Scientist: The target is a nucleotidyltransferase domain-containing protein from Streptomycetaceae: MIRNAAGAGLPIAGWQSAVLPLLGDFAAQDARIHSIRPYGSGAGEGDDIDRWSDLDVEIVTPEPATVAEAFAERVESRLAPVFASSRSGDARRHTLRLVLVDLRRIDITAVVPMHHTAAPPPGETAPDKGSPMAELANDFRFDAVLAATKAARDDMLIGGHLTLQLARHVLVAAMLLRDREAGTTHHRFGGTRWDAWAAALKAAPAPYTRCDITAAVRHYTNALEELLAAWDPEARPDHGPLLALLDAVDAVDAHVSAPRLGPRTGR

The starting design is a 72-residue minibinder: SEYREEYERLKREVLALLAELEDDPDEAWYINFARRKIEQVGDDVSEDELKEGVLSLEGIREDIREYLARRR

A model of the two together, with the target as the first chain:
Amino acid sequence: MIRNAAGAGLPIAGWQSAVLPLLGDFAAQDARIHSIRPYGSGAGEGDDIDRWSDLDVEIVTPEPATVAEAFAERVESRLAPVFASSRSGDARRHTLRLVLVDLRRIDITAVVPMHHTAAPPPGETAPDKGSPMAELANDFRFDAVLAATKAARDDMLIGGHLTLQLARHVLVAAMLLRDREAGTTHHRFGGTRWDAWAAALKAAPAPYTRCDITAAVRHYTNALEELLAAWDPEARPDHGPLLALLDAVDAVDAHVSAPRLGPRTGR
Amino acid sequence: SEYREEYERLKREVLALLAELEDDPDEAWYINFARRKIEQVGDDVSEDELKEGVLSLEGIREDIREYLARRR
Repeated sequence: MIRNAAGAGLPIAGWQSAVLPLLGDFAAQDARIHSIRPYGSGAGEGDDIDRWSDLDVEIVTPEPATVAEAFAERVESRLAPVFASSRSGDARRHTLRLVLVDLRRIDITAVVPMHHTAAPPPGETAPDKGSPMAELANDFRFDAVLAATKAARDDMLIGGHLTLQLARHVLVAAMLLRDREAGTTHHRFGGTRWDAWAAALKAAPAPYTRCDITAAVRHYTNALEELLAAWDPEARPDHGPLLALLDAVDAVDAHVSAPRLGPRTGR
Repeated sequence: SEYREEYERLKREVLALLAELEDDPDEAWYINFARRKIEQVGDDVSEDELKEGVLSLEGIREDIREYLARRR
């Protein structure tokens, strides 16, 4: 049976244990990977693992960036397309955080072997970033999924922080459109149609409760879709995975009918 | 070569550590991974491949030792 990836498939409990052997197979098949291990919540730190928890793996390799990116391509080809990603690190450590279209989150940290002293070999390949608009859209999707996930786990501080970051992504996207319309690279004056457009963002709720976070995320997602359509009318962004997540987070509140501890208990 | 002797020593140590993991179905994937890394280093590999094998087995040994220490 083929699942509908757009909006229908959400992670099920235990998905991390089902996926981990596949990641082990990928590591075994790549001679550049010396070792692989899970870590984080899977290490039994007292944190509960639920359907929203990520799967963290560390791989040891003399070529962190190159190998982590190849590993992620295997994940995408064998599991599901990537919805959003985040990259960080340096020559000795490369962290690649993936959000798949079915909202499974896999974090890959590649590190050099202990006592490795050489810089990575020449020919190291970093992925192309694409356009600045595509980069903003990716960053928005990544932060939006995390904001919704944190809200689902009753972490309003981090959820609110990430939601406010979405507003910044949307405003920067609008600045790119303003520059393109004006023929500038650093437009610094008001008086364009984008001033009134930006003021309309005030309709988004302040994101300090679970329901206000999800409502604000929806509002900023709609705003981003408007900007992406203006940027490239041929683009067909699919935020269905994010919308399905938001629906699931909203449903958590709808099922709270018995007394529970306050909002800080992960309702 | 001296790397071959070191590799064979590490191989014996890792296989012994893997036997300590044998009863946990949640670790079957890891046992499979480690055995496949061992099998990749046969008799006809280059010295560079042998050095990489030593590094891999050292990492695997340390990972298993840390896991077993935590489980106690």

Where do they meet?

Colleague: All the structures and binding outcomes here are predictions, with no measurements behind them. The site spans a target helix carrying L20 to Q29, a short loop, and a strand from H34 to P38. From the binder's second helix, W29 and F33 lie across the target's helix and strand, with R36, K37 and Q40 adding polar contacts. From its third helix, E52, L55 and S56 gather around target H34, and E66 pairs with target R37.

Scientist: How does S56A alter the way the binder recognises the target?

Colleague: Predicted recognition worsens. The binder's serine both rests against target H34 and hydrogen-bonds to its backbone. Alanine keeps the packing but has no hydroxyl, so the missing bond probably explains the loss. We keep the serine.

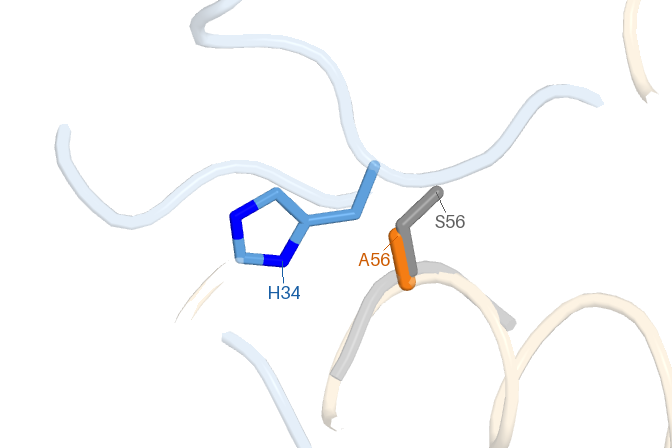
S56A beside target H34, with the old side chain in gray, the new one in orange and target residues in blue. In every panel, a dashed line is a polar contact in that particular model; the discussion ignores those that don't recur across predictions.

Scientist: Does F33L leave the target bound more firmly than the working design does?

Colleague: No, far less firmly, by prediction. The phenylalanine covers target A27, A28, S35 and I36, bridging helix and strand. With leucine, no reliable bound arrangement emerges. Leucine is hydrophobic too, but smaller and branched, and it may be unable to cover what a flat ring does.

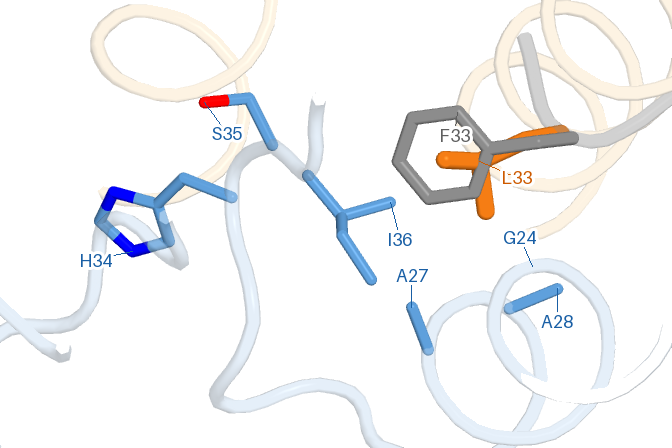
F33L with target G24, A27, A28, H34, S35 and I36.

Scientist: Is A28R, on the binder, an upgrade or a downgrade?

Colleague: Neither; it is a predicted sideways move. This position in the second helix makes no lasting contact with the target as either alanine or arginine, so the added charge apparently finds no partner. Alanine stays.

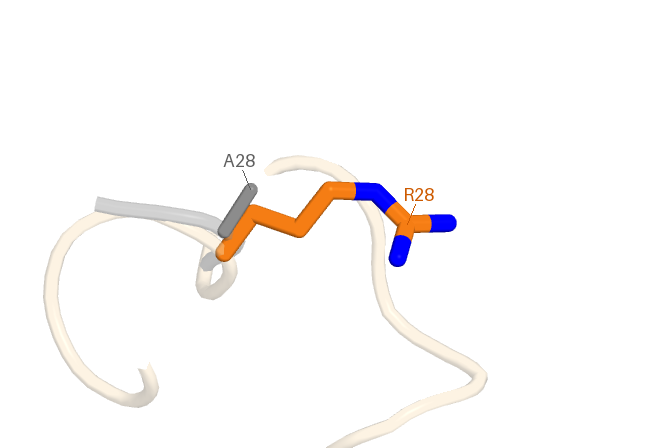
Binder A28R, with no target residue near enough to be drawn.

Scientist: Quick check on E52T: gain, loss or wash?

Colleague: A predicted loss. The glutamate hydrogen-bonds to target H34, whereas threonine only leans against it. Binder W29 also loses its contact with target I36. Threonine has a hydroxyl, but is probably too short to make the same bond.

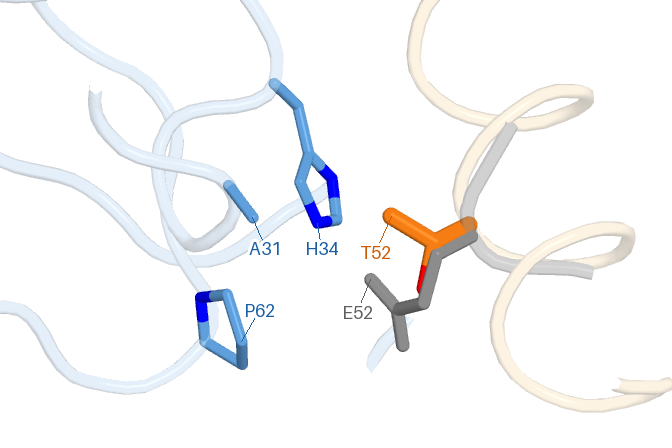
E52T with target A31, H34 and P62.

Scientist: I only have budget for variants that improve binding. Does G59A qualify?

Colleague: It qualifies; predicted binding goes up. The glycine, in the binder's third helix, only grazes target S35, while alanine's methyl group reaches target V60. That adds a small hydrophobic contact, and alanine also generally favors a helix more than glycine does. Either effect could contribute. G59A joins the working design.

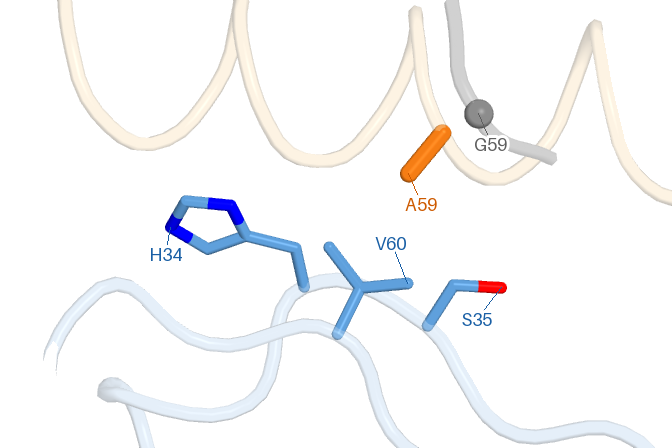
G59A with target H34, S35 and V60.

Scientist: What does F33E do to recognition?

Colleague: It worsens sharply in the prediction. The ring's contacts with target A27, A28, S35 and I36 give way to a complex that cannot be placed with confidence. Glutamate would put a charge on a largely nonpolar patch, where shedding its water is likely to be costly.

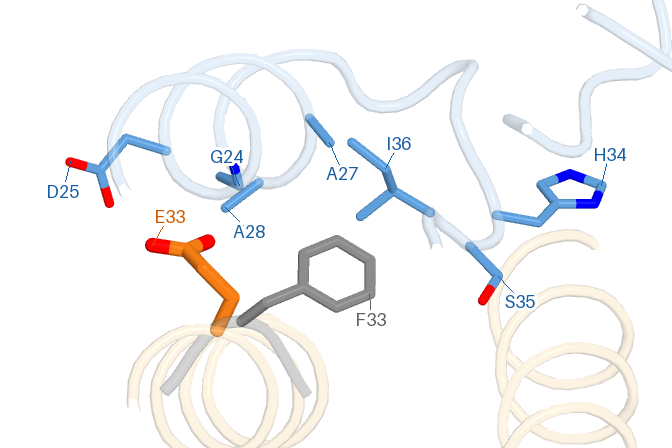
F33E laid onto the earlier design's pose, with target G24, D25, A27, A28, H34, S35 and I36.

Scientist: I'm curious whether F33W holds the target more firmly.

Colleague: No, the modelled hold is much weaker. Tryptophan keeps the phenylalanine's partners and adds target G24 and H34, but binder W29 loses target I36. The bigger ring may disturb its neighbor's fit, so touching more residues need not help. Taken with leucine and glutamate, this suggests a site closely matched to phenylalanine's size and shape.

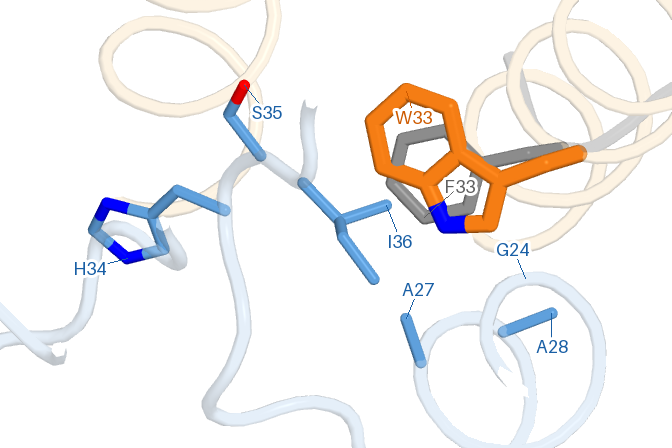
F33W with target G24, A27, A28, H34, S35 and I36.

Scientist: For binding, is L55Y a step up or down?

Colleague: Sideways, as computed. The binder's leucine lies against target H34. Tyrosine does the same and extends to target H115, but the extra reach brings no evident benefit. The working design keeps leucine.

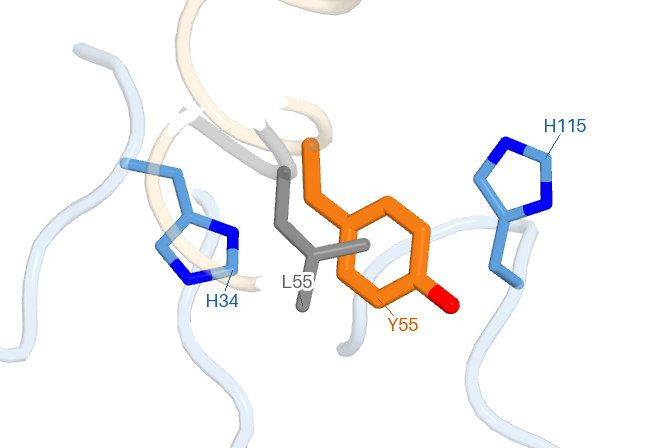
L55Y with target H34 and H115.

Scientist: Gain, loss or wash for K37L?

Colleague: A large predicted loss. In the starting design, the lysine hydrogen-bonds to the backbone of target D30 and I33, in the loop between helix and strand. The leucine variant has no dependable binding pose. Backbone carbonyls suit a lysine's charged tip, and leucine has nothing to donate to them, so this probably removes an anchor.

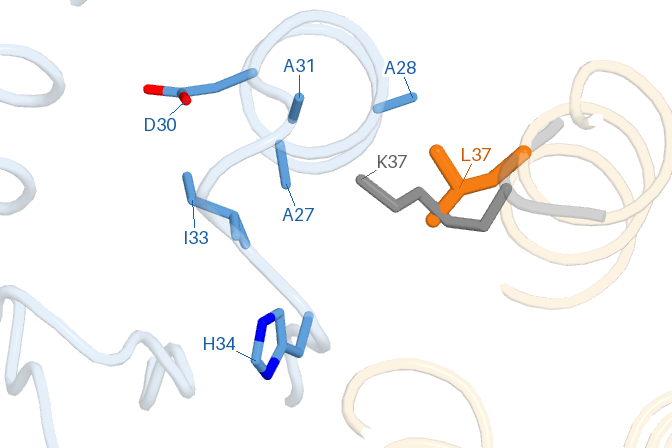
K37L laid onto the earlier design's pose, with target A27, A28, D30, A31, I33 and H34.

Scientist: Does Q40M earn a place in my budget?

Colleague: It doesn't; expected binding is flat. Glutamine's hydrogen bond to the backbone of target A28 is exchanged for methionine's packing against target A31. Elsewhere, binder R70 no longer sits close to the like-charged target R37. These changes may offset one another, or each may matter little. Glutamine stays.

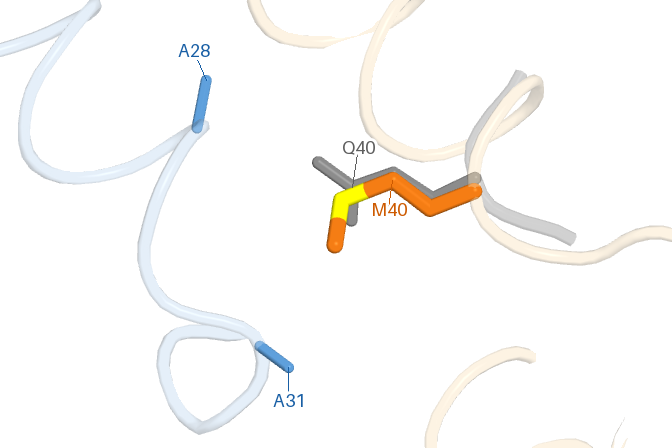
Q40M with target A28 and A31.

Scientist: How does recognition respond to R36I?

Colleague: It is essentially unchanged in the prediction. The arginine forms a salt bridge with target D25 and rests on target A28, and isoleucine keeps only the latter contact. The bridge therefore looks dispensable, perhaps because water competes for both charges. With nothing gained, we keep arginine.

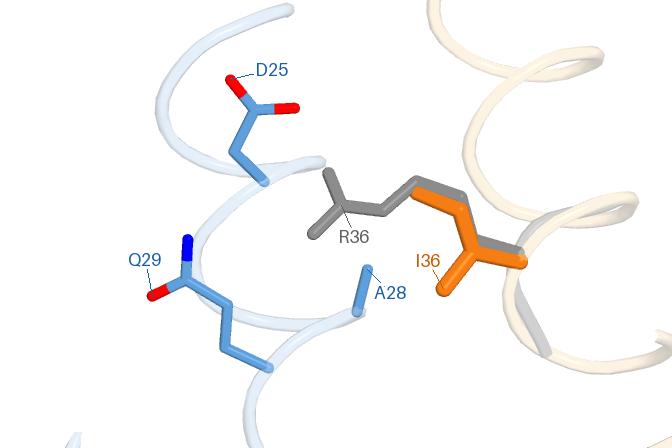
R36I with target D25, A28 and Q29.

Scientist: Is the target held more firmly with L55I?

Colleague: No, it is predicted to be held about as firmly. Isoleucine retains leucine's contact with target H34 and adds target P113. As with tyrosine, a new neighbor makes little difference, which suggests that various bulky side chains can serve here. Leucine remains.

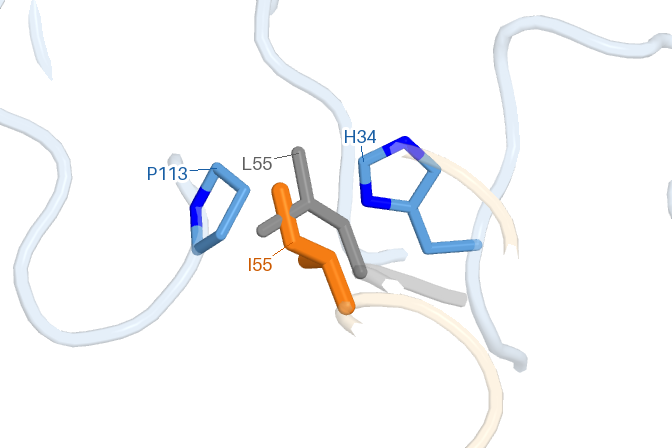
L55I with target H34 and P113.

Scientist: Would you call S56Q an upgrade or a downgrade?

Colleague: A predicted downgrade. Glutamine still lies against target H34 but loses serine's bond to its backbone. Other contacts appear: binder K37 bonds to the backbone of target A27 and touches target A28, and binder E52 packs against H34. They evidently don't compensate. Since alanine loses the same bond, the position seems to need a short polar group placed just so.

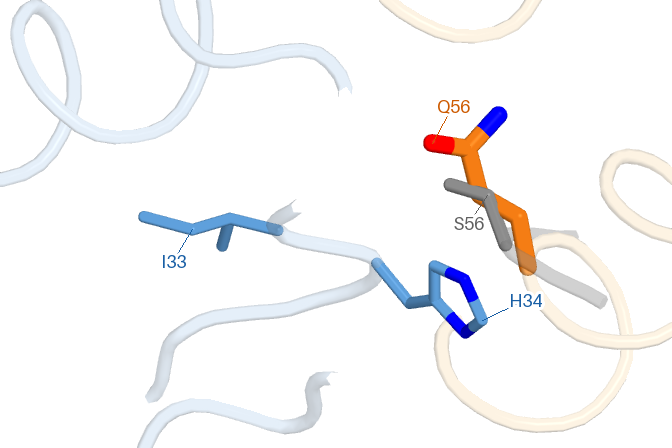
S56Q with target I33 and H34.

Scientist: And Y30F: gain, loss or wash?

Colleague: A predicted gain. This residue sits in the binder's second helix and only brushes target S35 and I36, with or without its hydroxyl. The contacts don't explain the improvement. Y30F is carried into the working design alongside G59A.

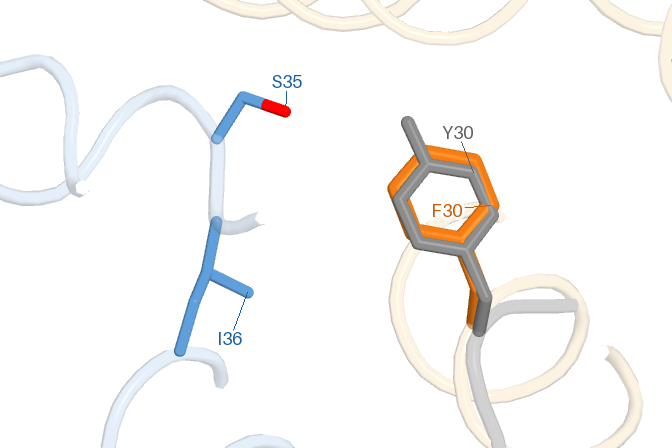
Y30F with target S35 and I36.

Scientist: With those two in place, does S56A qualify for my budget?

Colleague: It doesn't; computed binding goes down. Once more, alanine stays against target H34 but gives up the backbone hydrogen bond. Seeing this in both backgrounds strengthens the case that the serine's hydroxyl matters.

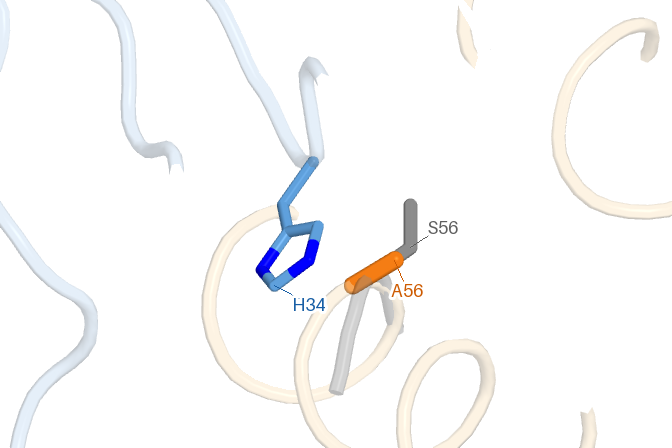
S56A beside target H34.

Scientist: Does N32R change how the target is recognised?

Colleague: Predicted recognition stays about the same. The binder's asparagine only skims target D25, and arginine skims both D25 and P21. Despite the opposite charges, no steady salt bridge forms, so asparagine stays.

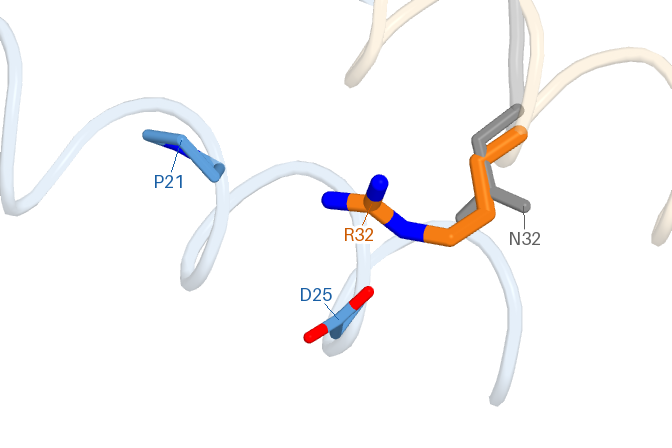
N32R with target P21 and D25.

Scientist: Does W29P give a firmer hold than the working design?

Colleague: No, a far weaker one is predicted. Tryptophan spreads over target L20, P21, G24, I36 and P38, while proline makes no lasting contact. Binder F33 picks up target H34, but that is no rescue. Proline removes a broad hydrophobic surface and may also distort the helix, and this variant can't separate the two effects.

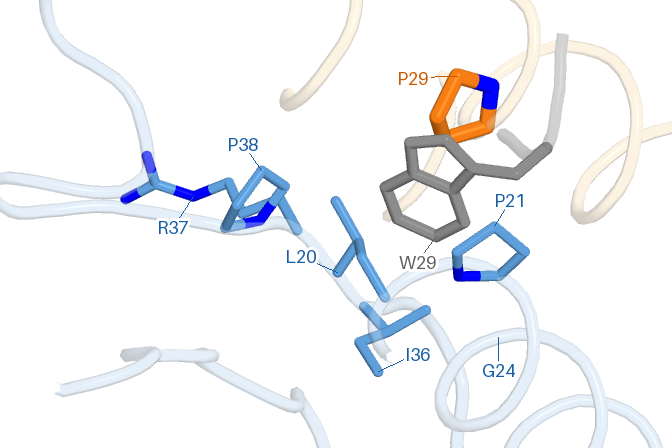
W29P with target L20, P21, G24, I36, R37 and P38.

Scientist: Which design comes out best overall?

Colleague: The one carrying Y30F+G59A, which is predicted to bind better than the start: SEYREEYERLKREVLALLAELEDDPDEAWFINFARRKIEQVGDDVSEDELKEGVLSLEAIREDIREYLARRR

Its interface is modelled with confidence and keeps most of the original contacts, although binder K37 now bonds only to target I33. Along the third helix, A59 touches target H34 and V60, and E62 meets target M114. Binder D63 hydrogen-bonds to target S35 and joins E66 in pairing with target R37, while binder R70 remains near that same positive charge.

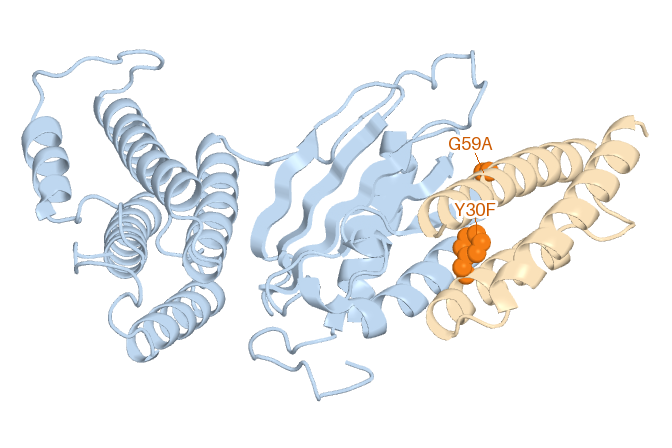
The final complex, with the target in pale blue, the binder in pale orange and the side chains that differ from the start as orange spheres.

Scientist: So what does this target want from a binder?

Colleague: The predictions favor two aromatic anchors across the target's helix and strand: tryptophan at binder position 29, though only proline is compared with it, and phenylalanine at 33. They also favor well-placed hydrogen bonds, from lysine at 37 to the target's loop backbone, glutamate at 52 to target H34, and serine at 56 to that histidine's backbone. Alanine is preferred to glycine at 59, beside target V60, and phenylalanine to tyrosine at 30, for unclear reasons.

Binder positions 28, 32, 36, 40 and 55 tolerate the substitutions tried, without predicted benefit. The things to avoid are proline at 29, a smaller, larger or charged residue at 33, and replacements that give up the hydrogen bonds at 37, 52 or 56.